User: The target is an HTH cro/C1-type domain-containing protein from Bacillota: MKPASSYIRLNLSNFLRLQGDMTEVEMARTLNVSRTQLWRIKRKNSAVGQEFIMKFKNAFPDEPFEDYFFVESVMLNQHHACVKHIS
The starting design is a 91-residue minibinder: MSKKLKKFIKKLRKLIKEVEKLIDELEEKGDKSLAKRLRRRVETQKKIIEAIEENPDDISDEDIQVILIYVLFVLIDIKKLLIKEIKKLNQ

Modelled complex:
Amino acid sequence: MKPASSYIRLNLSNFLRLQGDMTEVEMARTLNVSRTQLWRIKRKNSAVGQEFIMKFKNAFPDEPFEDYFFVESVMLNQHHACVKHIS
Amino acid sequence: MSKKLKKFIKKLRKLIKEVEKLIDELEEKGDKSLAKRLRRRVETQKKIIEAIEENPDDISDEDIQVILIYVLFVLIDIKKLLIKEIKKLNQ
């Protein structure tokens, strides 16, 4: 089976701006995730899953989803204009 | 495209109809500017689904699922905003 070439990723710049002065411990507690999970999500090229997205939406219900998450695709941009318009 | 993904698309189209009804309600209650902006965001999601259905062999099922999950969360976000704003206008 071929692995997926499309991933939902975190907009790290906006996420860091939202975290602001919160420590990693404080942010992890706010999101209800472990510090290890938070570290993994903040790594370059990490993909996020539905569970993290729901935790984010629960912690920050007024933050627009589209400002913090985007689809990254290597192959779709060559065949589908709609992927370039998702974020 | 798998039967599971076709079922997912059907659920998304049902959600879109629900969201469009809420947008119509928001517009009737006087917030025409927000209704216009939200209608545009919903239309973008509809076009994404249409593009997938027009050329399903161009995209793997795994990639389609990722895109549809993104569409779902955009629509959920819009629905939550609509419910909140309509509630404010009813007060």
């Amino acid at each position: 089976m071929k692995p997926a070439s499309s991933y939902i990723r975190l907009n790290l710049s906006n996420f860091l701006r939202l975290q602001g002065d919160m420590t990693e411990v404080e942010m992890a507690r706010t999101l209800n995730v472990s510090r290890t999970q938070l570290w993994r999500i903040k790594r370059k090229n990490s993909a996020v899953g539905q569970e993290f997205i729901m935790k984010f939406k629960n912690a920050f219900p007024d933050e627009p989803f589209e400002d913090y998450f985007f689809v990254e695709s290597v192959m779709l941009n060559q065949h589908h204009a709609c992927v370039k318009h998702i974020s | 495209m798998s039967k599971k993904l076709k079922k997912f698309i059907k659920k998304l189209r049902k959600l879109i109809k629900e969201v469009e009804k809420l947008i119509d309600e928001l517009e009737e209650k006087g917030d025409k500017s927000l209704a216009k902006r939200l209608r545009r965001r919903v239309e973008t999601q509809k076009k994404i689904i249409e593009a997938i259905e027009e050329n399903p062999d161009d995209i793997s099922d795994e990639d389609i699922q990722v895109i549809l999950i993104y569409v779902l969360f955009v629509l959920i976000d819009i629905k939550k905003l609509l419910i909140k704003e309509i509630k404010k206008l009813n007060q």
Where do they meet?

Reply: The binder's third helix lies across the target's strand around Ile8, its helix from Gln50 to Lys57, and its stretch from Phe65 to Val71. All structures and binding outcomes here are computed, not measured. Mutated residues are always the binder's, and their contact partners the target's.

User: Would you expect Arg41 to Gln, Ile59 to Thr and Asp77 to Gln to help engagement? Arg41 forms a salt bridge with Glu66, Ile59 has no steady partner, and Asp77 pairs with Lys57 and hydrogen-bonds to Phe65's backbone.

Reply: No, they should hinder it greatly, and no reliable complex is predicted. Removing both salt bridges may be responsible, though the mutations' effects can't be separated.

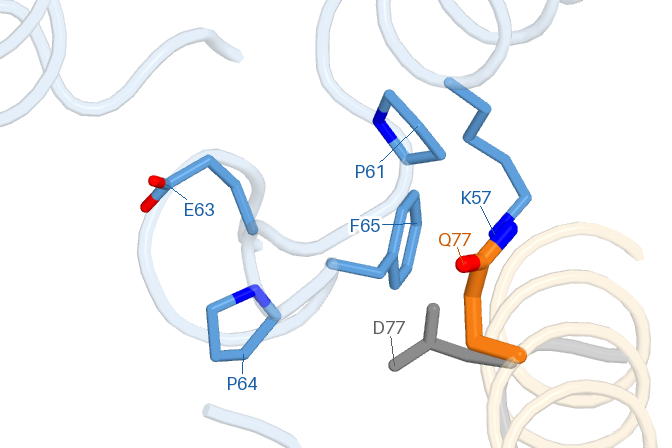
Asp77 to Gln, overlaid on the starting pose near Lys57 and Phe65, with the old side chain gray, the new orange and target residues blue. These views use one predicted model apiece and draw its polar contacts as dashes; the text goes by what most predictions agree on, which may be fewer bonds.

User: Tyr70 rests against the target's Phe65, Phe70, Val71 and Ile86, and hydrogen-bonds to the backbones of Phe69 and Ile86. Does Tyr70 to Arg sacrifice binding strength?

Reply: Yes, predicted strength drops sharply, with no dependable pose. A charge probably sits badly among these nonpolar side chains.

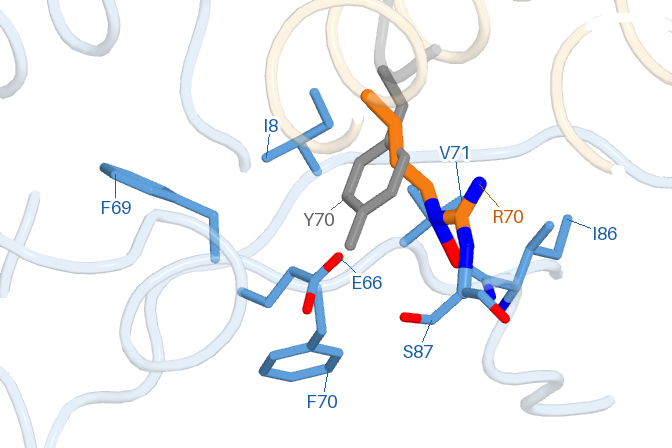
Tyr70 to Arg beside the target's Ile8, Phe69 and Val71.

User: Describe the affinity change from Ile48 to Val, Phe73 to Asp and Asp77 to Met. Ile48 grazes Ile86, Phe73 contacts Gln50, Ile53, Met54, Lys57 and Phe65, and Asp77 pairs with Lys57.

Reply: Predicted affinity falls steeply, and placement becomes uncertain. Putting a charge on a largely oily patch while removing a salt bridge could explain it.

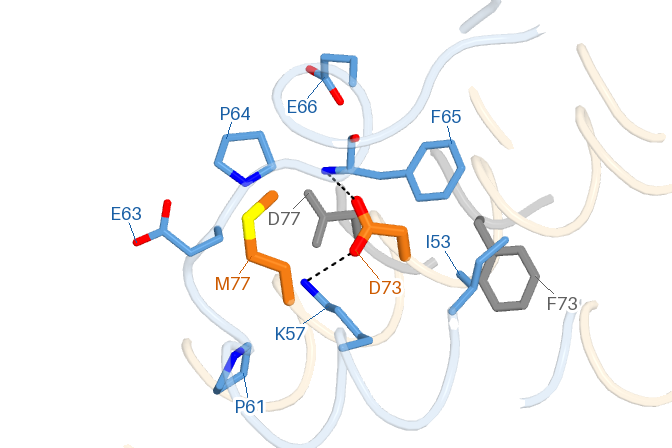
Phe73 to Asp and Asp77 to Met near Ile53, Lys57 and Phe65.

User: Val66 lies against Ser6 and Tyr7. Is the Val66 to Ile variant worse than the running best?

Reply: No, they're predicted to be comparable. Ile keeps the same partners, so its extra carbon apparently adds little. Val stays.

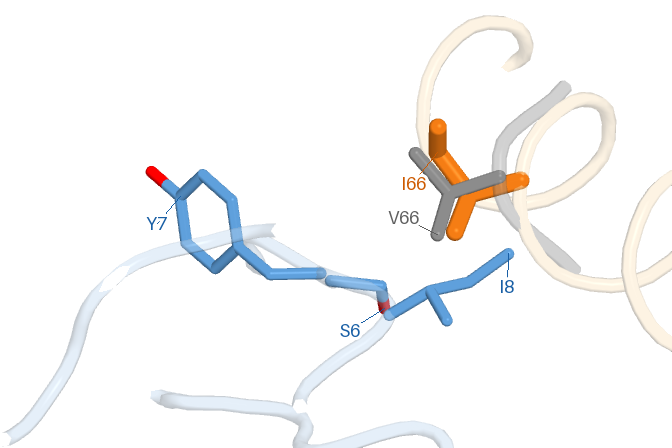
Val66 to Ile beside Ser6, Tyr7 and Ile8.

User: Would you expect Tyr70 to Gln, replacing the ring against Phe65 and Val71, to loosen the hold?

Reply: Yes, the modelled hold loosens greatly, leaving no trustworthy pose. Gln can hydrogen-bond, but probably can't replace the ring's nonpolar surface.

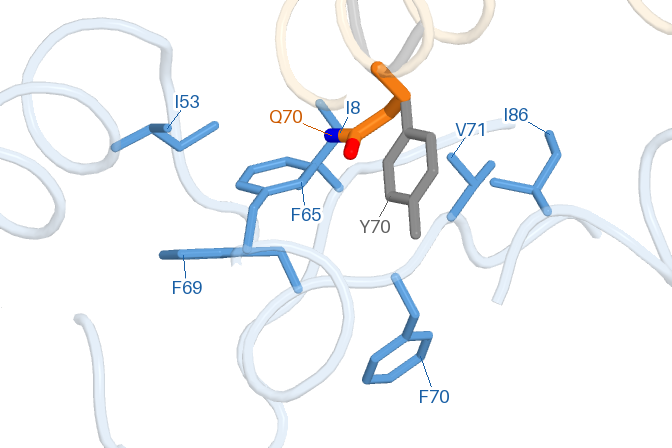
Tyr70 to Gln, overlaid on the starting pose near Phe65, Phe69 and Val71.

User: Would you expect Tyr70 to Phe, at that same cluster, to help engagement?

Reply: Yes, it should help, and this becomes the running best. The pose shifts: the ring gains Ile8 and nestles against Phe69, losing Ile86 and both backbone hydrogen bonds. Elsewhere, binder Ile48, Ile52 and Ile59 gain contacts, while Asp63 and Val66 leave Ser6. Without its hydroxyl, the ring probably settles better among nonpolar neighbours.

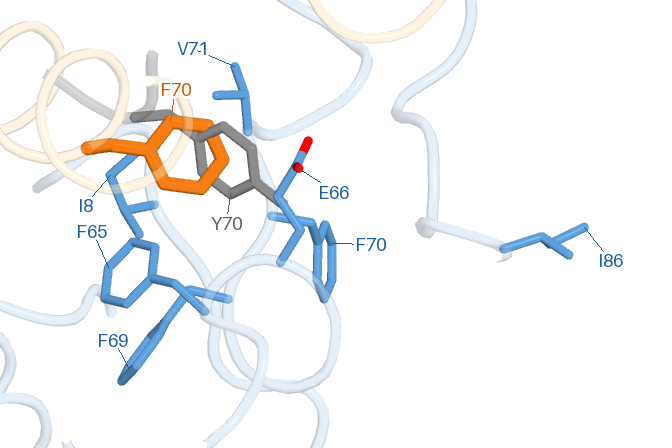
Tyr70 to Phe among the target's Ile8, Phe65, Phe69 and Val71.

User: Asp63 now touches Tyr7, Val66 touches Gln50, and Asp77 still pairs with Lys57. Do Asp63 to Glu, Val66 to Ala and Asp77 to Asn sacrifice strength?

Reply: Yes, heavily, in the prediction, which finds no convincing pose. Neutralizing Asp77 and trimming Val66 are both plausible causes.

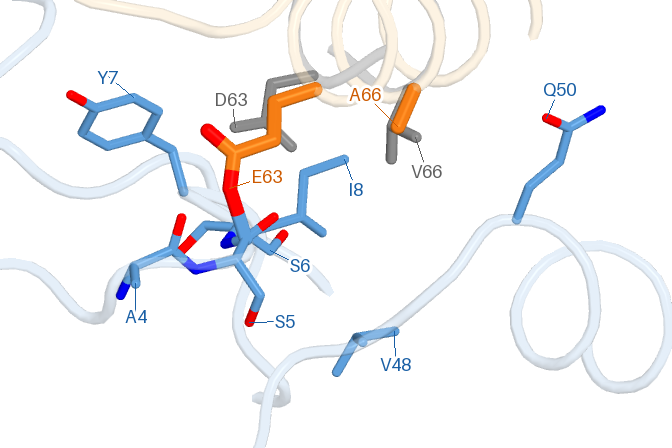
Asp63 to Glu and Val66 to Ala near Tyr7, Ile8 and Gln50.

User: Loop residue Asp58 only brushes Tyr7. Describe the affinity change from Asp58 to Phe.

Reply: Predicted affinity holds steady. Phe also just skims Tyr7, seemingly too little contact to matter, and isn't kept from this variant.

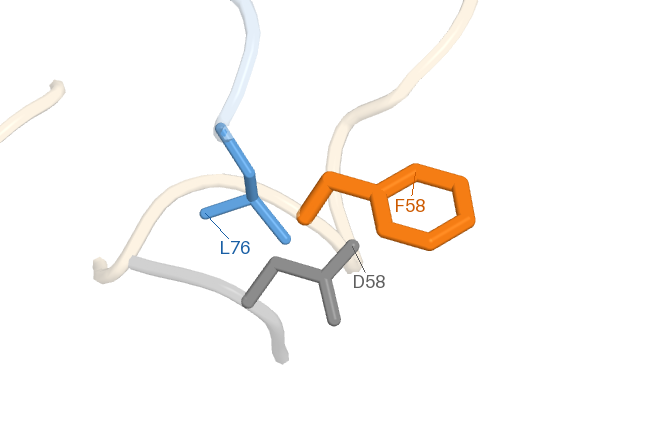
Asp58 to Phe near the target's Leu76.

User: Now combine Asp58 to Phe with Ile69 to Thr, where Ile69 leans on Gln50. Is that worse than the running best?

Reply: No, it's predicted to be better, and both carry forward. Thr69 hydrogen-bonds to Gln50 and also touches Ile53, while binder Gln65 loses its bond to Gln50. Since Phe58 alone changes little, Thr69 probably drives the gain, offering a hydroxyl to the amide and a methyl for packing.

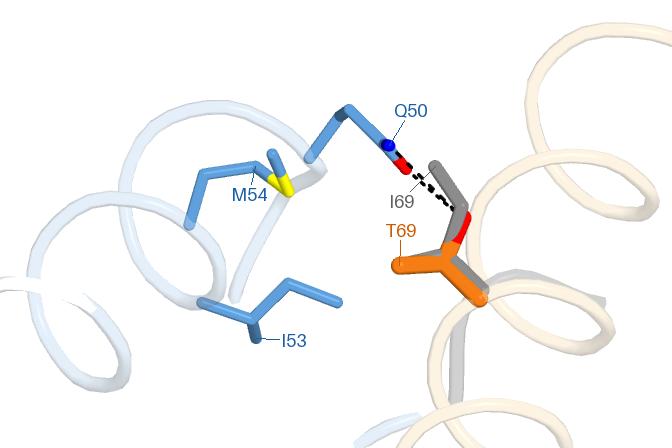
Ile69 to Thr beside Gln50, Ile53 and Met54.

User: Binder Phe70 sits among the target's Ile8, Phe65, Phe69, Phe70 and Val71. Would you expect Phe70 to Lys to loosen the hold?

Reply: Yes, drastically, with no credible complex predicted. Like Arg, Lys presumably brings charge where a nonpolar ring fits.

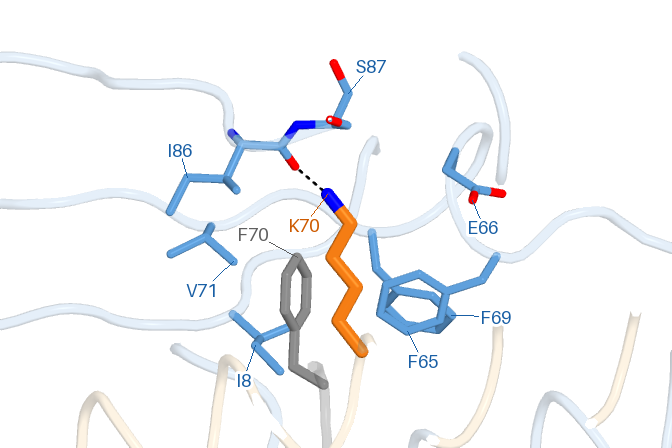
Phe70 to Lys near Ile8, Phe65 and Val71.

User: Gln65 grazes Gln50, while Thr69 bonds to it and touches Ile53. Would you expect Gln65 to Leu with Thr69 to Met to help?

Reply: No, they should hinder engagement. Leu65 still only grazes Gln50. Met69 contacts Gln50 and Met54 without the hydrogen bond, and the salt bridge from Asp77 to Lys57 disappears. Those polar losses may explain the decline.

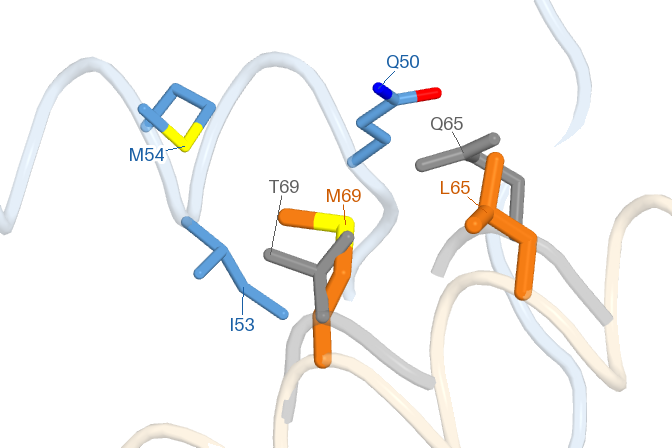
Thr69 to Met and Gln65 to Leu near Gln50, Ile53 and Met54.

User: Do Asp63 to Asn, Gln65 to Ala and Val66 to Thr sacrifice strength? Asp63 touches Tyr7, Gln65 brushes Gln50, and Val66 contacts Ser5, Ile8, Gly49 and Gln50.

Reply: No, predicted strength improves, and all three join the running best. Asn63 lightly touches Ser6 and Tyr7, and Ala65 still brushes Gln50. Thr66, shaped like Val, keeps all its partners except Ser5 and hydrogen-bonds to Gln50's backbone. That bond may outweigh packing lost elsewhere, though no mutation is isolated.

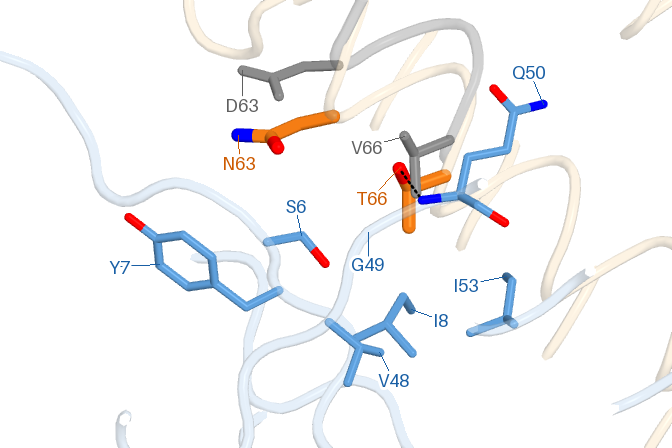
Val66 to Thr and Asp63 to Asn near Ser6, Ile8 and Gln50.

User: Describe the affinity change from Thr66 to Ala, Phe70 to His and Phe73 to Ala. Thr66 bonds to Gln50, Phe70 occupies its nonpolar cluster, and Phe73 covers Ile53, Met54, Lys57 and Phe65.

Reply: Predicted affinity plunges, and no pose is reliable. Shrinking two side chains and making a ring polar probably strips away much of the central packing.

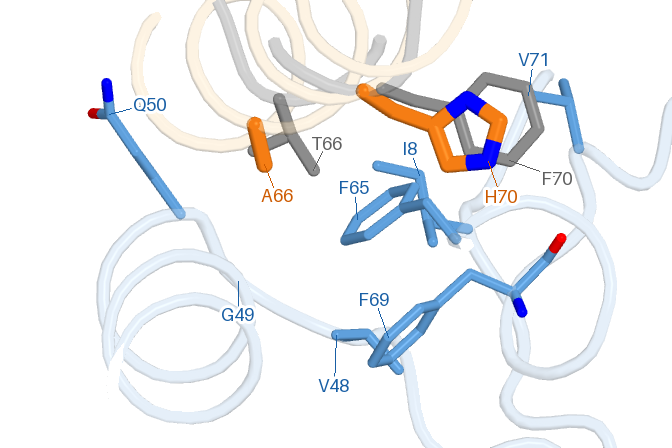
Phe70 to His and Thr66 to Ala near Ile8, Gln50 and Phe65.

User: Leu38, in the second helix, has no steady target contact. Is the Leu38 to Ser variant worse than the running best?

Reply: No, they're comparable in the prediction. Ser makes no steady contact either, which likely explains it. Leu stays.

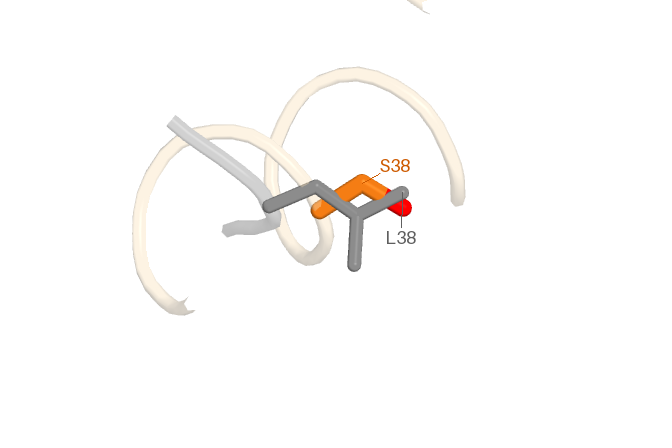
Leu38 to Ser, with no target residue close enough to draw.

User: Ala51 just reaches the target's Val74. Would you expect Ala51 to Met to loosen the hold?

Reply: No, the modelled hold tightens, making this the running best. Met51 only skims Ser6, Ser73 and Ile86, but binder Asn55, Phe58 and Ile59 gain contacts with Pro3, Lys2 and Ser6, respectively. The benefit may be indirect, through better seating of that loop.

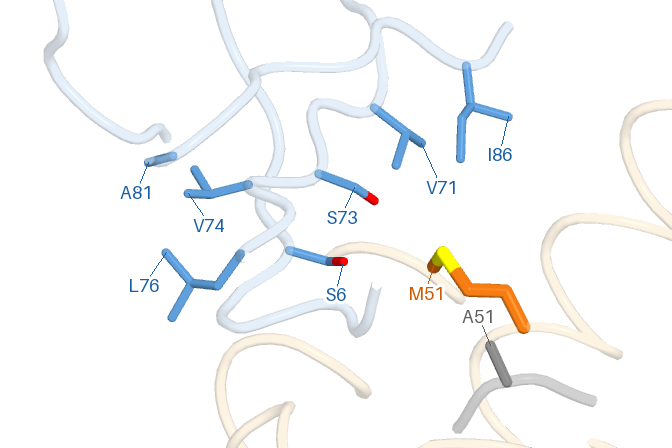
Ala51 to Met near Ser6, Ser73 and Ile86.

User: Ile52 now lacks a steady partner. Would you expect Ile52 to Val to help engagement?

Reply: No, predicted engagement seems unaffected. Val52 also has no steady partner, and contacts gained by binder Ile48 and Met51 bring no evident benefit. Ile stays.

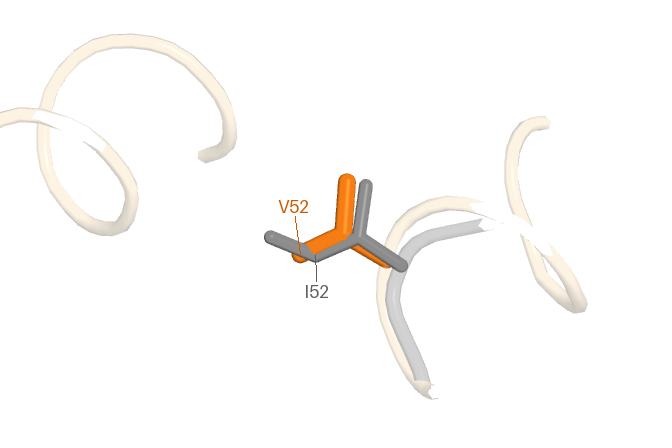
Ile52 to Val, with no target residue close enough to draw.

User: Binder Val74 rests on Glu66, and Lys80 grazes Pro61. Do Val74 to Ala and Lys80 to Arg sacrifice strength?

Reply: Yes, predicted strength falls greatly. Ala74 still touches Glu66. Arg80 bonds to Pro61's backbone and pairs with Asp62, but approaches the positive Lys57, while binder Thr69 and Phe70 lose packing on Gln50 and Ser87. Repulsion and thinner packing may contribute, though with contacts also gained, the size of the drop isn't well explained.

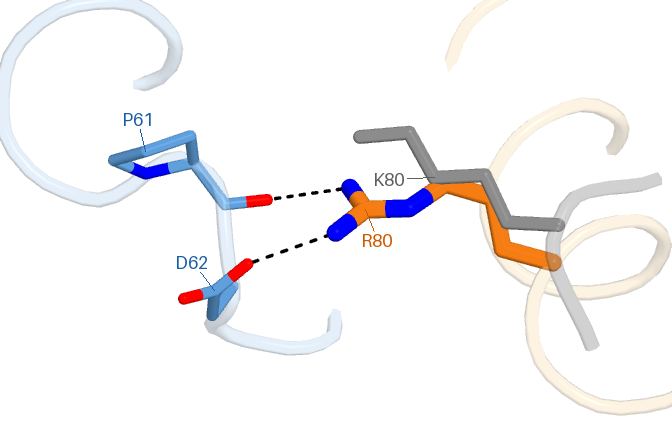
Lys80 to Arg beside the target's Pro61 and Asp62.

User: Which design comes out best?

Reply: The one combining Met51, Phe58, Asn63, Ala65, Thr66, Thr69 and Phe70, predicted to bind far better than the start: MSKKLKKFIKKLRKLIKEVEKLIDELEEKGDKSLAKRLRRRVETQKKIIEMIEENPDFISDENIATILTFVLFVLIDIKKLLIKEIKKLNQ

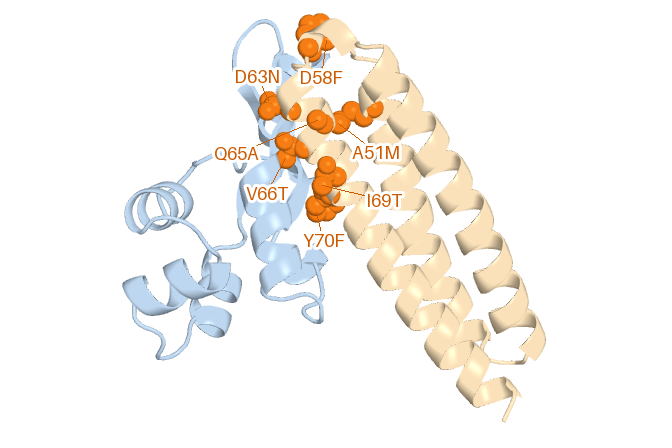
The final complex, with the target pale blue, the binder pale orange and changed side chains as orange spheres.

User: What does this target want from a binder?

Reply: The predictions favor Phe at binder position 70, against the target's Ile8, Phe65, Phe69, Phe70 and Val71, and a second Phe at 73, over Ile53 and Met54. They favor Thr at 66 and 69, combining compact packing with hydrogen bonds to Gln50. At the edges, the best design keeps Asp77 paired with Lys57 and Arg41 with Glu66, while Met51 seems to help the neighbouring loop meet the target's N-terminus.

They argue most clearly against charged or polar replacements for the ring at 70. Losing Phe73 or Asp77, shrinking position 66, and pairing Ala74 with Arg80 also look unfavorable, although those mutations appear only in combinations.